Designing a minibinder for an actinomycete DUF6457 protein

The starting design is a 94-residue helical minibinder that lays its first helix across the target, a DUF6457 domain-containing protein from Actinomycetota. Every structure and outcome here is a computed prediction, not a laboratory measurement.

Target: MDNWIDELARSLGEVPLTSAEMSRLLDAAGDVAHRVERKMTPLSTFVIGCAVGRTLAGGVERTEALNDALGRLEALLPPATPDNT

Starting design: MSGAAFAVIFAGLALMDDDFDDESLELLKELAKGNPEHKANLKKTAEAFKALKEKADSSSDSDSDSSLKKMLSDDILAKMDKFIKVAEEVIAES

In helix 1, binder F10 sits in a hydrophobic pocket around target L25, I48 and V52. Binder helices 2 and 3 cover target L43 and F46, while residues from helices 1, 3, 4 and 5 surround target W4. Each design below makes swaps in the binder, starting from the reference, meaning the best design so far.

1. Q: Binder G3 grazes target G53, I9 touches target A9, E14 and L17, F10 fills its pocket, and S24 skims target K39. Do G3A, I9F, F10M and S24D tighten predicted binding?

A: No; predicted binding is far weaker. D24 gains a salt bridge to target K39, but F9 loses target E14, and M10 keeps only target L25, T45 and G49. An underfilled pocket may contribute.

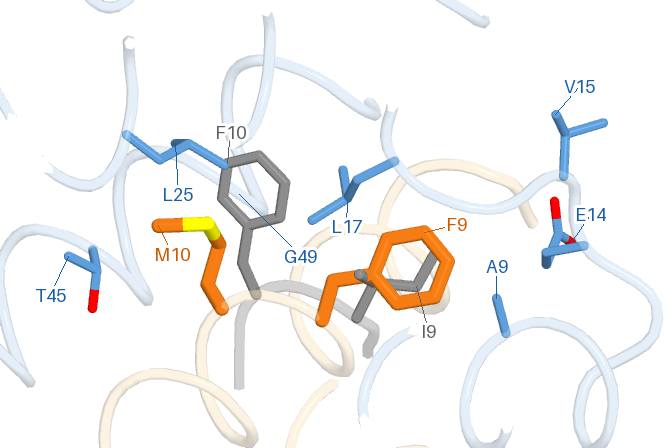
F10M and I9F near target L17, L25 and T45, with old side chains gray, new ones orange and target residues blue. In every panel, a dashed line is a polar contact in that particular model; the discussion ignores those that don't recur across predictions.

2. Q: Binder A5 touches target L12 and E14, L13 meets target I5, L17 and M22, E37 pairs with target R54, and L68 touches target E7. How would A5M, L13T, E37M and L68N fare?

A: Likely worse than the reference. The pose shifts, T13 hydrogen-bonds to target T45, and binder F6 leaves target V52, L56 and R62. One hydrogen bond probably cannot replace the lost packing and salt bridge.

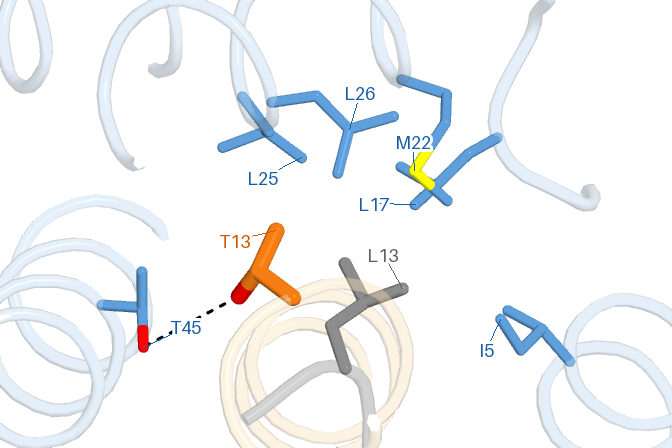
L13T with target I5, L17, M22 and T45.

3. Q: Binder D17, in a loop, rests on target P42. How does the D17W variant compare?

A: It is predicted to bind about as the reference does, and is not kept. W17 reaches target L26, A29 and T41 and hydrogen-bonds to target T45. Small losses nearby may offset this; more contact need not mean more predicted affinity.

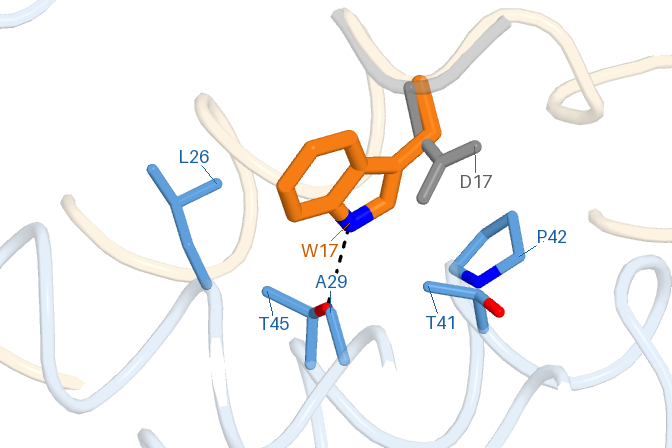
D17W with target L26, A29, T41, P42 and T45.

4. Q: Binder S2 grazes target E14, V8 touches target L8 and L12, F20 meets target P42, and L31 covers target L43 and F46. Would S2K, V8F, F20L and L31I be expected to raise or lower binding?

A: Lower it sharply, most likely. F8 loses target L8, and I31 loses target F46. Both suggest that shape matters as well as hydrophobicity.

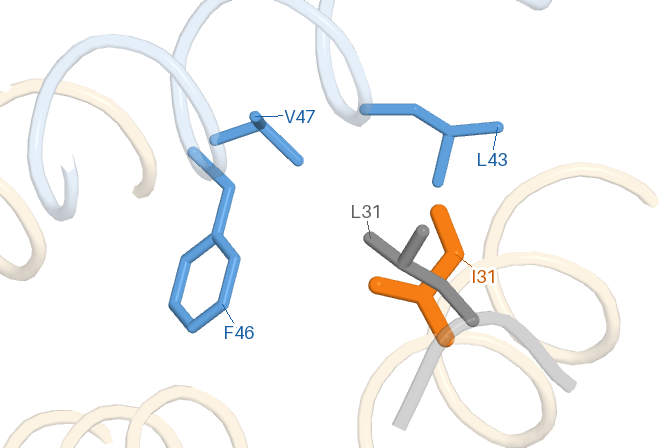
L31I with target L43, F46 and V47.

5. Q: Binder F6 lies on target V52, L56 and R62, F20 on target P42, and L27 and L28 on target L43. Do F6I, F20L, L27D and L28Q strengthen predicted binding?

A: No; predicted binding is far weaker, and the binder's placement becomes uncertain. Polar groups against target L43 plausibly hurt, as may the loss of two aromatic rings.

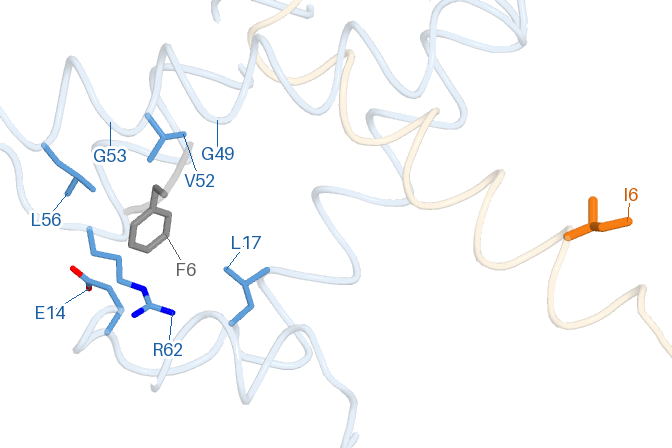
F6I laid onto the earlier pose, beside target V52, L56 and R62.

6. Q: Binder A11, L28 and L42 all touch target F46, and I76 touches target W4. How would A11G, L28I, L42A and I76E fare?

A: Likely far worse than the reference, with no reliable docking. The swaps trim the cover over one target ring and put charge beside another; either could be costly.

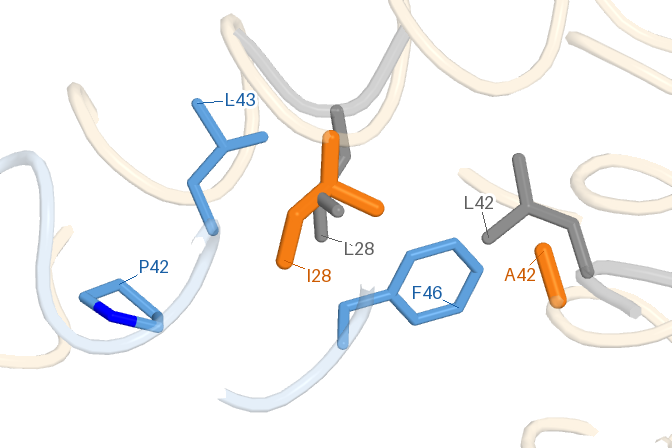
L28I and L42A near target P42, L43 and F46.

7. Q: Binder F10 occupies its pocket, A14 and D19 touch target P42, and F49 meets target W4 and L8. How does a variant with F10A, A14L, D19F and F49M compare?

A: It is predicted to bind more weakly. F19 adds target A33 and T41, but A10 and M49 hardly reach the target. The emptied pocket is again a suspect.

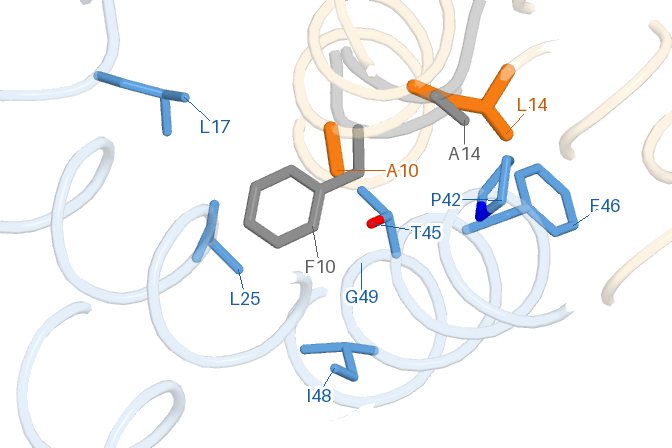
F10A and A14L with target L25, P42, T45 and I48.

8. Q: Binder F6 touches target V52, L56 and R62, G12 and M16 lie by target W4 and I5, and L28 covers target L43 and F46. Would F6Q, G12W, M16N and L28F be predicted to raise or lower binding?

A: Lower it, most likely. Q6 moves to target F46, G49 and C50, and N16 loses steady contact. W12 reaches target M22 as binder L13 loses it, suggesting crowding.

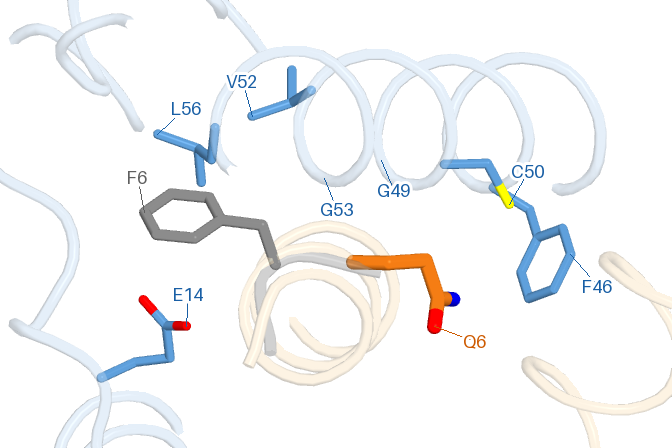
F6Q with target F46, C50, V52 and L56.

9. Q: Binder M1 grazes target E14, F6 touches target R62, E23 pairs with target K39, and F49 meets target W4 and L8. Do M1L, F6Y, E23A and F49Y tighten predicted binding?

A: No; predicted binding is weaker. Y6 keeps its packing and hydrogen-bonds to target R62, so the cost may lie in the deleted salt bridge or in Y49 losing target L8.

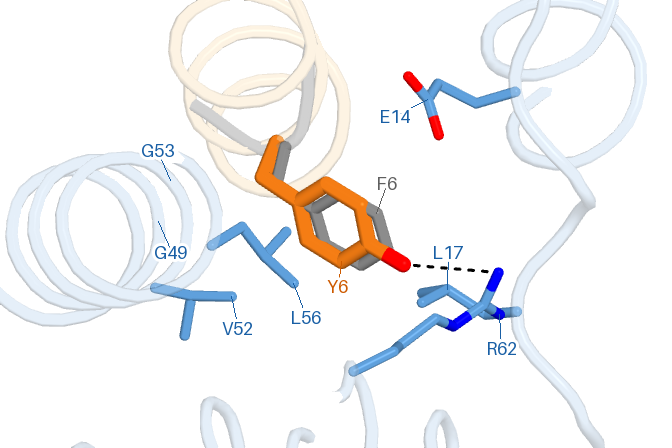
F6Y with target V52, L56 and R62.

10. Q: Binder D19 touches target R38, E23 pairs with target K39, L28 covers target F46, and M80 meets target W4. How would D19Y, E23L, L28K and M80D fare?

A: Likely far worse than the reference; no convincing complex emerges. Acids vanish beside basic residues while charges appear against hydrophobic ones, probably a double mismatch.

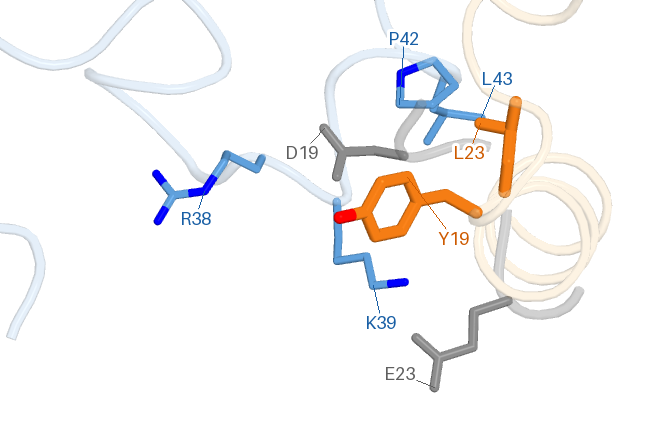
D19Y and E23L laid onto the earlier pose, near target R38, K39 and P42.

11. Q: Binder A7 touches target C50, L31 covers target L43 and F46, and L72 and M80 meet target W4. How does a variant with A7G, L31R, L72I and M80F compare?

A: It is predicted to bind far more weakly, in no dependable orientation. Glycine may loosen helix 1, and arginine likely suits the oily patch poorly.

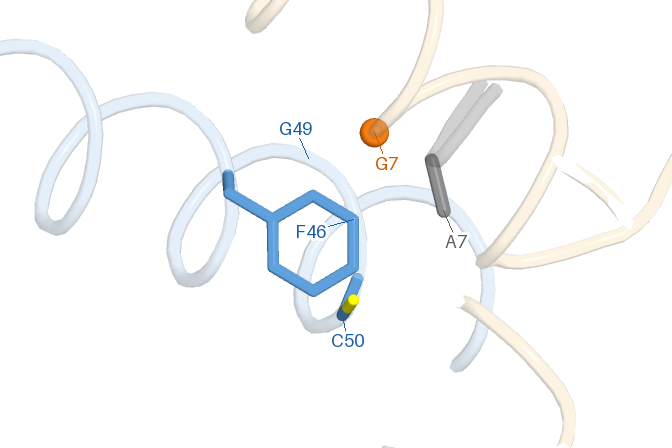
A7G with target F46, G49 and C50.

12. Q: Binder G3 grazes target G53, F6 touches target V52, L56 and R62, V8 meets target L8 and L12, and G12 skims target W4 and I5. Would G3A, F6W, V8A and G12A be expected to raise or lower binding?

A: Raise it, most likely, and this becomes the reference. W6 keeps the old contacts, adds target L17 and hydrogen-bonds to target E14. A3 and A12 pack more closely and may steady the helix, while A8 loosens its contacts. No swap can take sole credit, and G3A also appeared in design 1.

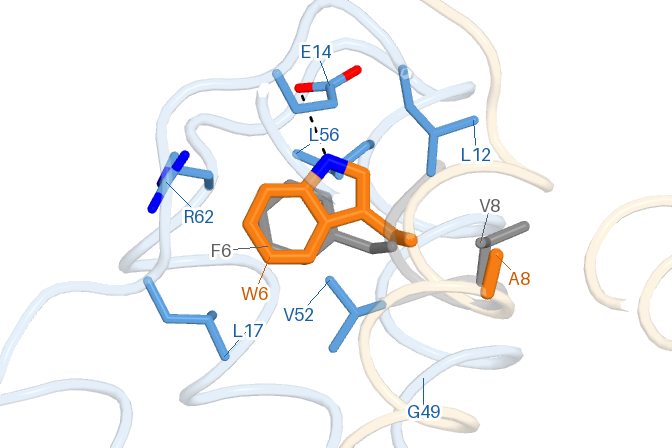
F6W and V8A with target L12, E14, L17, V52 and R62.

13. Q: Binder E23 now rests on target K39, L27 on target M40 and L43, and L28 and L31 on target F46. Do E23Q, L27I, L28I and L31I strengthen predicted binding?

A: No; predicted binding is weaker. Q23 hydrogen-bonds to target K39, but I27 loses target M40 and I31 has no steady contact. Isoleucine branches nearer the backbone and may fit here less well than leucine.

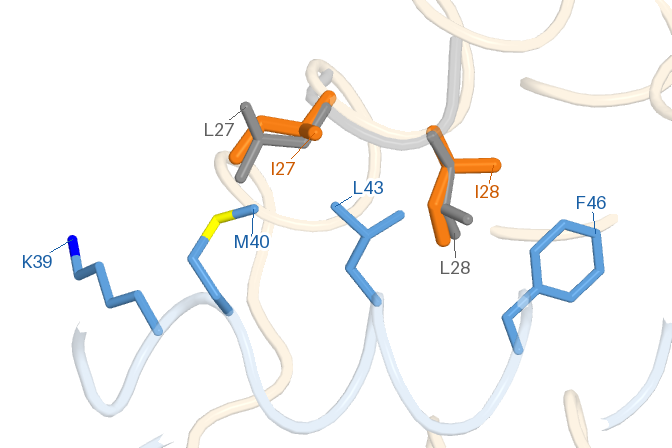
L28I and L27I with target M40, L43 and F46.

14. Q: Binder S2 grazes target E14, A7 touches target C50, A48 meets target L12, and I76 meets target W4. How would S2N, A7N, A48E and I76L fare?

A: Likely far worse than the reference. N7 hydrogen-bonds to the backbone of target C50 and E48 still touches target L12, but several helix 1 contacts go. Burying polar groups may cost more than it returns.

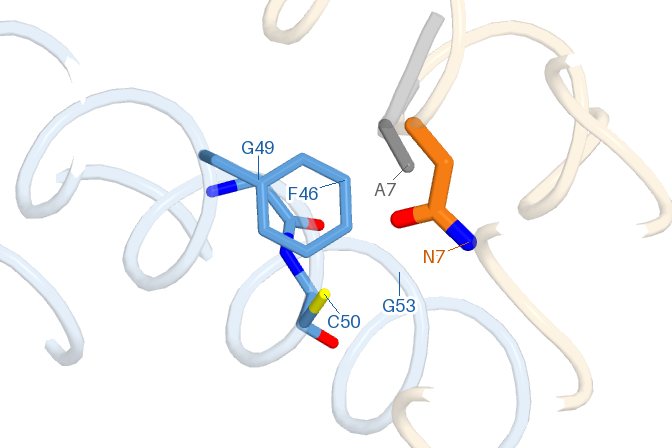
A7N with target F46, G49, C50 and G53.

15. Q: Binder D18, in a loop, has no steady target contact. How does the D18G variant compare?

A: It is predicted to bind more weakly. G18 only brushes target R38 and T41, and binder W6 and I9 lose packing on target E14. A floppier loop, or less negative charge near target R38, could be responsible.

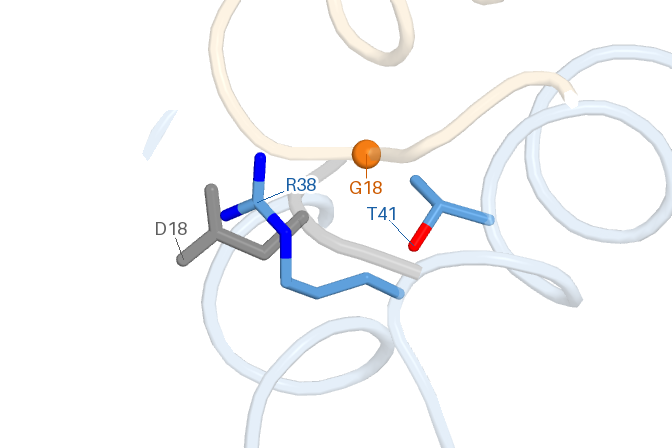
D18G near target R38 and T41, with the old binder laid onto the new pose.

16. Q: Binder M1 grazes target E14, D17 contacts target T41 and P42, H38 touches target C50, and L42 meets target F46. Would M1S, D17R, H38Y and L42F be predicted to raise or lower binding?

A: Raise it, most likely, so all four carry forward. S1 hydrogen-bonds to target E14, Y38 spans target F46, V47 and C50, and F42 stays on target F46. R17 packs on target A29 and T41, despite the like charge of target R38. Fuller aromatic cover may be what helps.

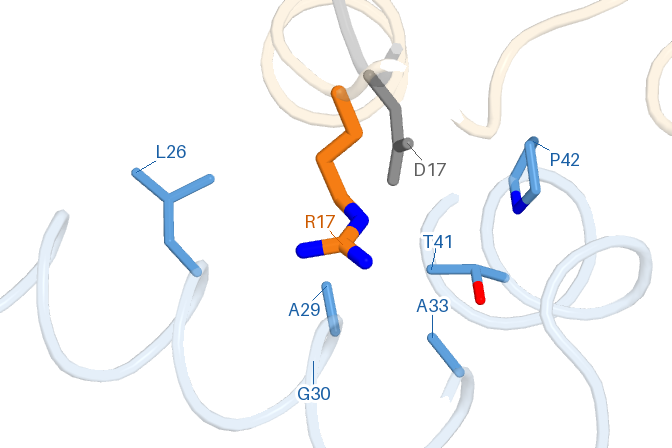
D17R with target A29, T41 and P42.

17. Q: Binder K43, in helix 3, makes no steady target contact. Does K43I tighten predicted binding?

A: Yes, predicted binding is tighter, and the swap is kept. I43 also stays clear of the target, and binder D19 loses a hydrogen bond to target T41. The contacts do not explain the gain.

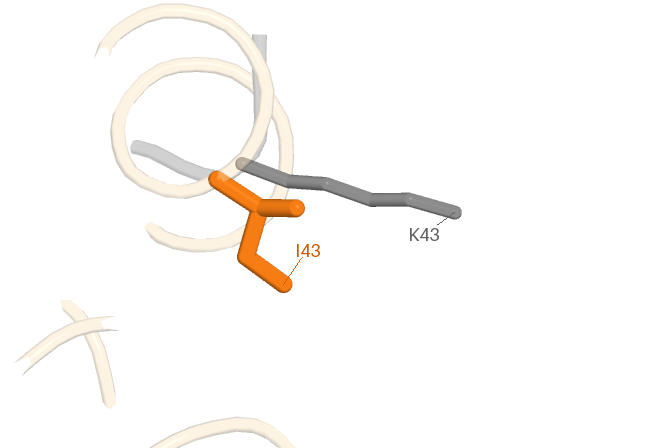
K43I, with no target residue close enough to draw.

Design 17 is the overall best, predicted to bind far better than the start through a confidently modelled interface. It carries M1S, G3A, F6W, V8A, G12A, D17R, H38Y, L42F and K43I.

Final design: SSAAAWAAIFAALALMRDDFDDESLELLKELAKGNPEYKANFIKTAEAFKALKEKADSSSDSDSDSSLKKMLSDDILAKMDKFIKVAEEVIAES

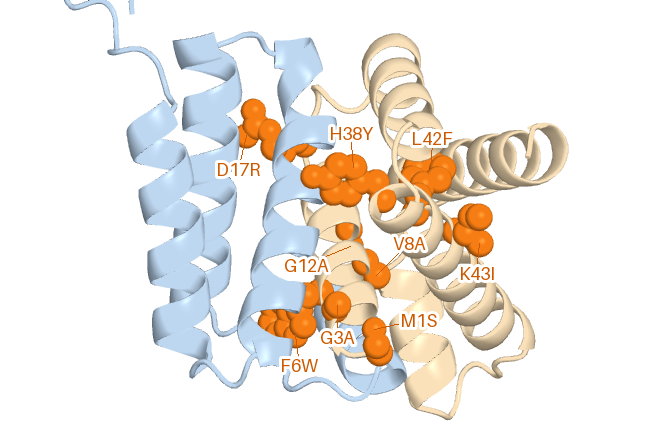
The final complex, with the target pale blue, the binder pale orange and changed side chains as orange spheres.

What does this target want? Most swaps came in groups, so the lessons are tentative. The predictions favor two aromatic anchors on binder helix 1: W6 between target E14 and V52, and F10 in the pocket by target L25 and I48. Around them they favor alanine at binder 3, 7, 8 and 12, and leucine at 13.

Target L43 and F46 appear best covered by binder L28, L31, Y38 and F42, and target W4 by hydrophobic residues such as binder M16, F49, I76 and M80. At the rim, the predictions favor acids: binder D18, E23 and E37 opposite target R38, K39 and R54. They disfavor shrinking the anchors, adding charge to the hydrophobic patches, replacing helix 2 leucines with isoleucine, and putting glycine at binder 7, 11 or 18.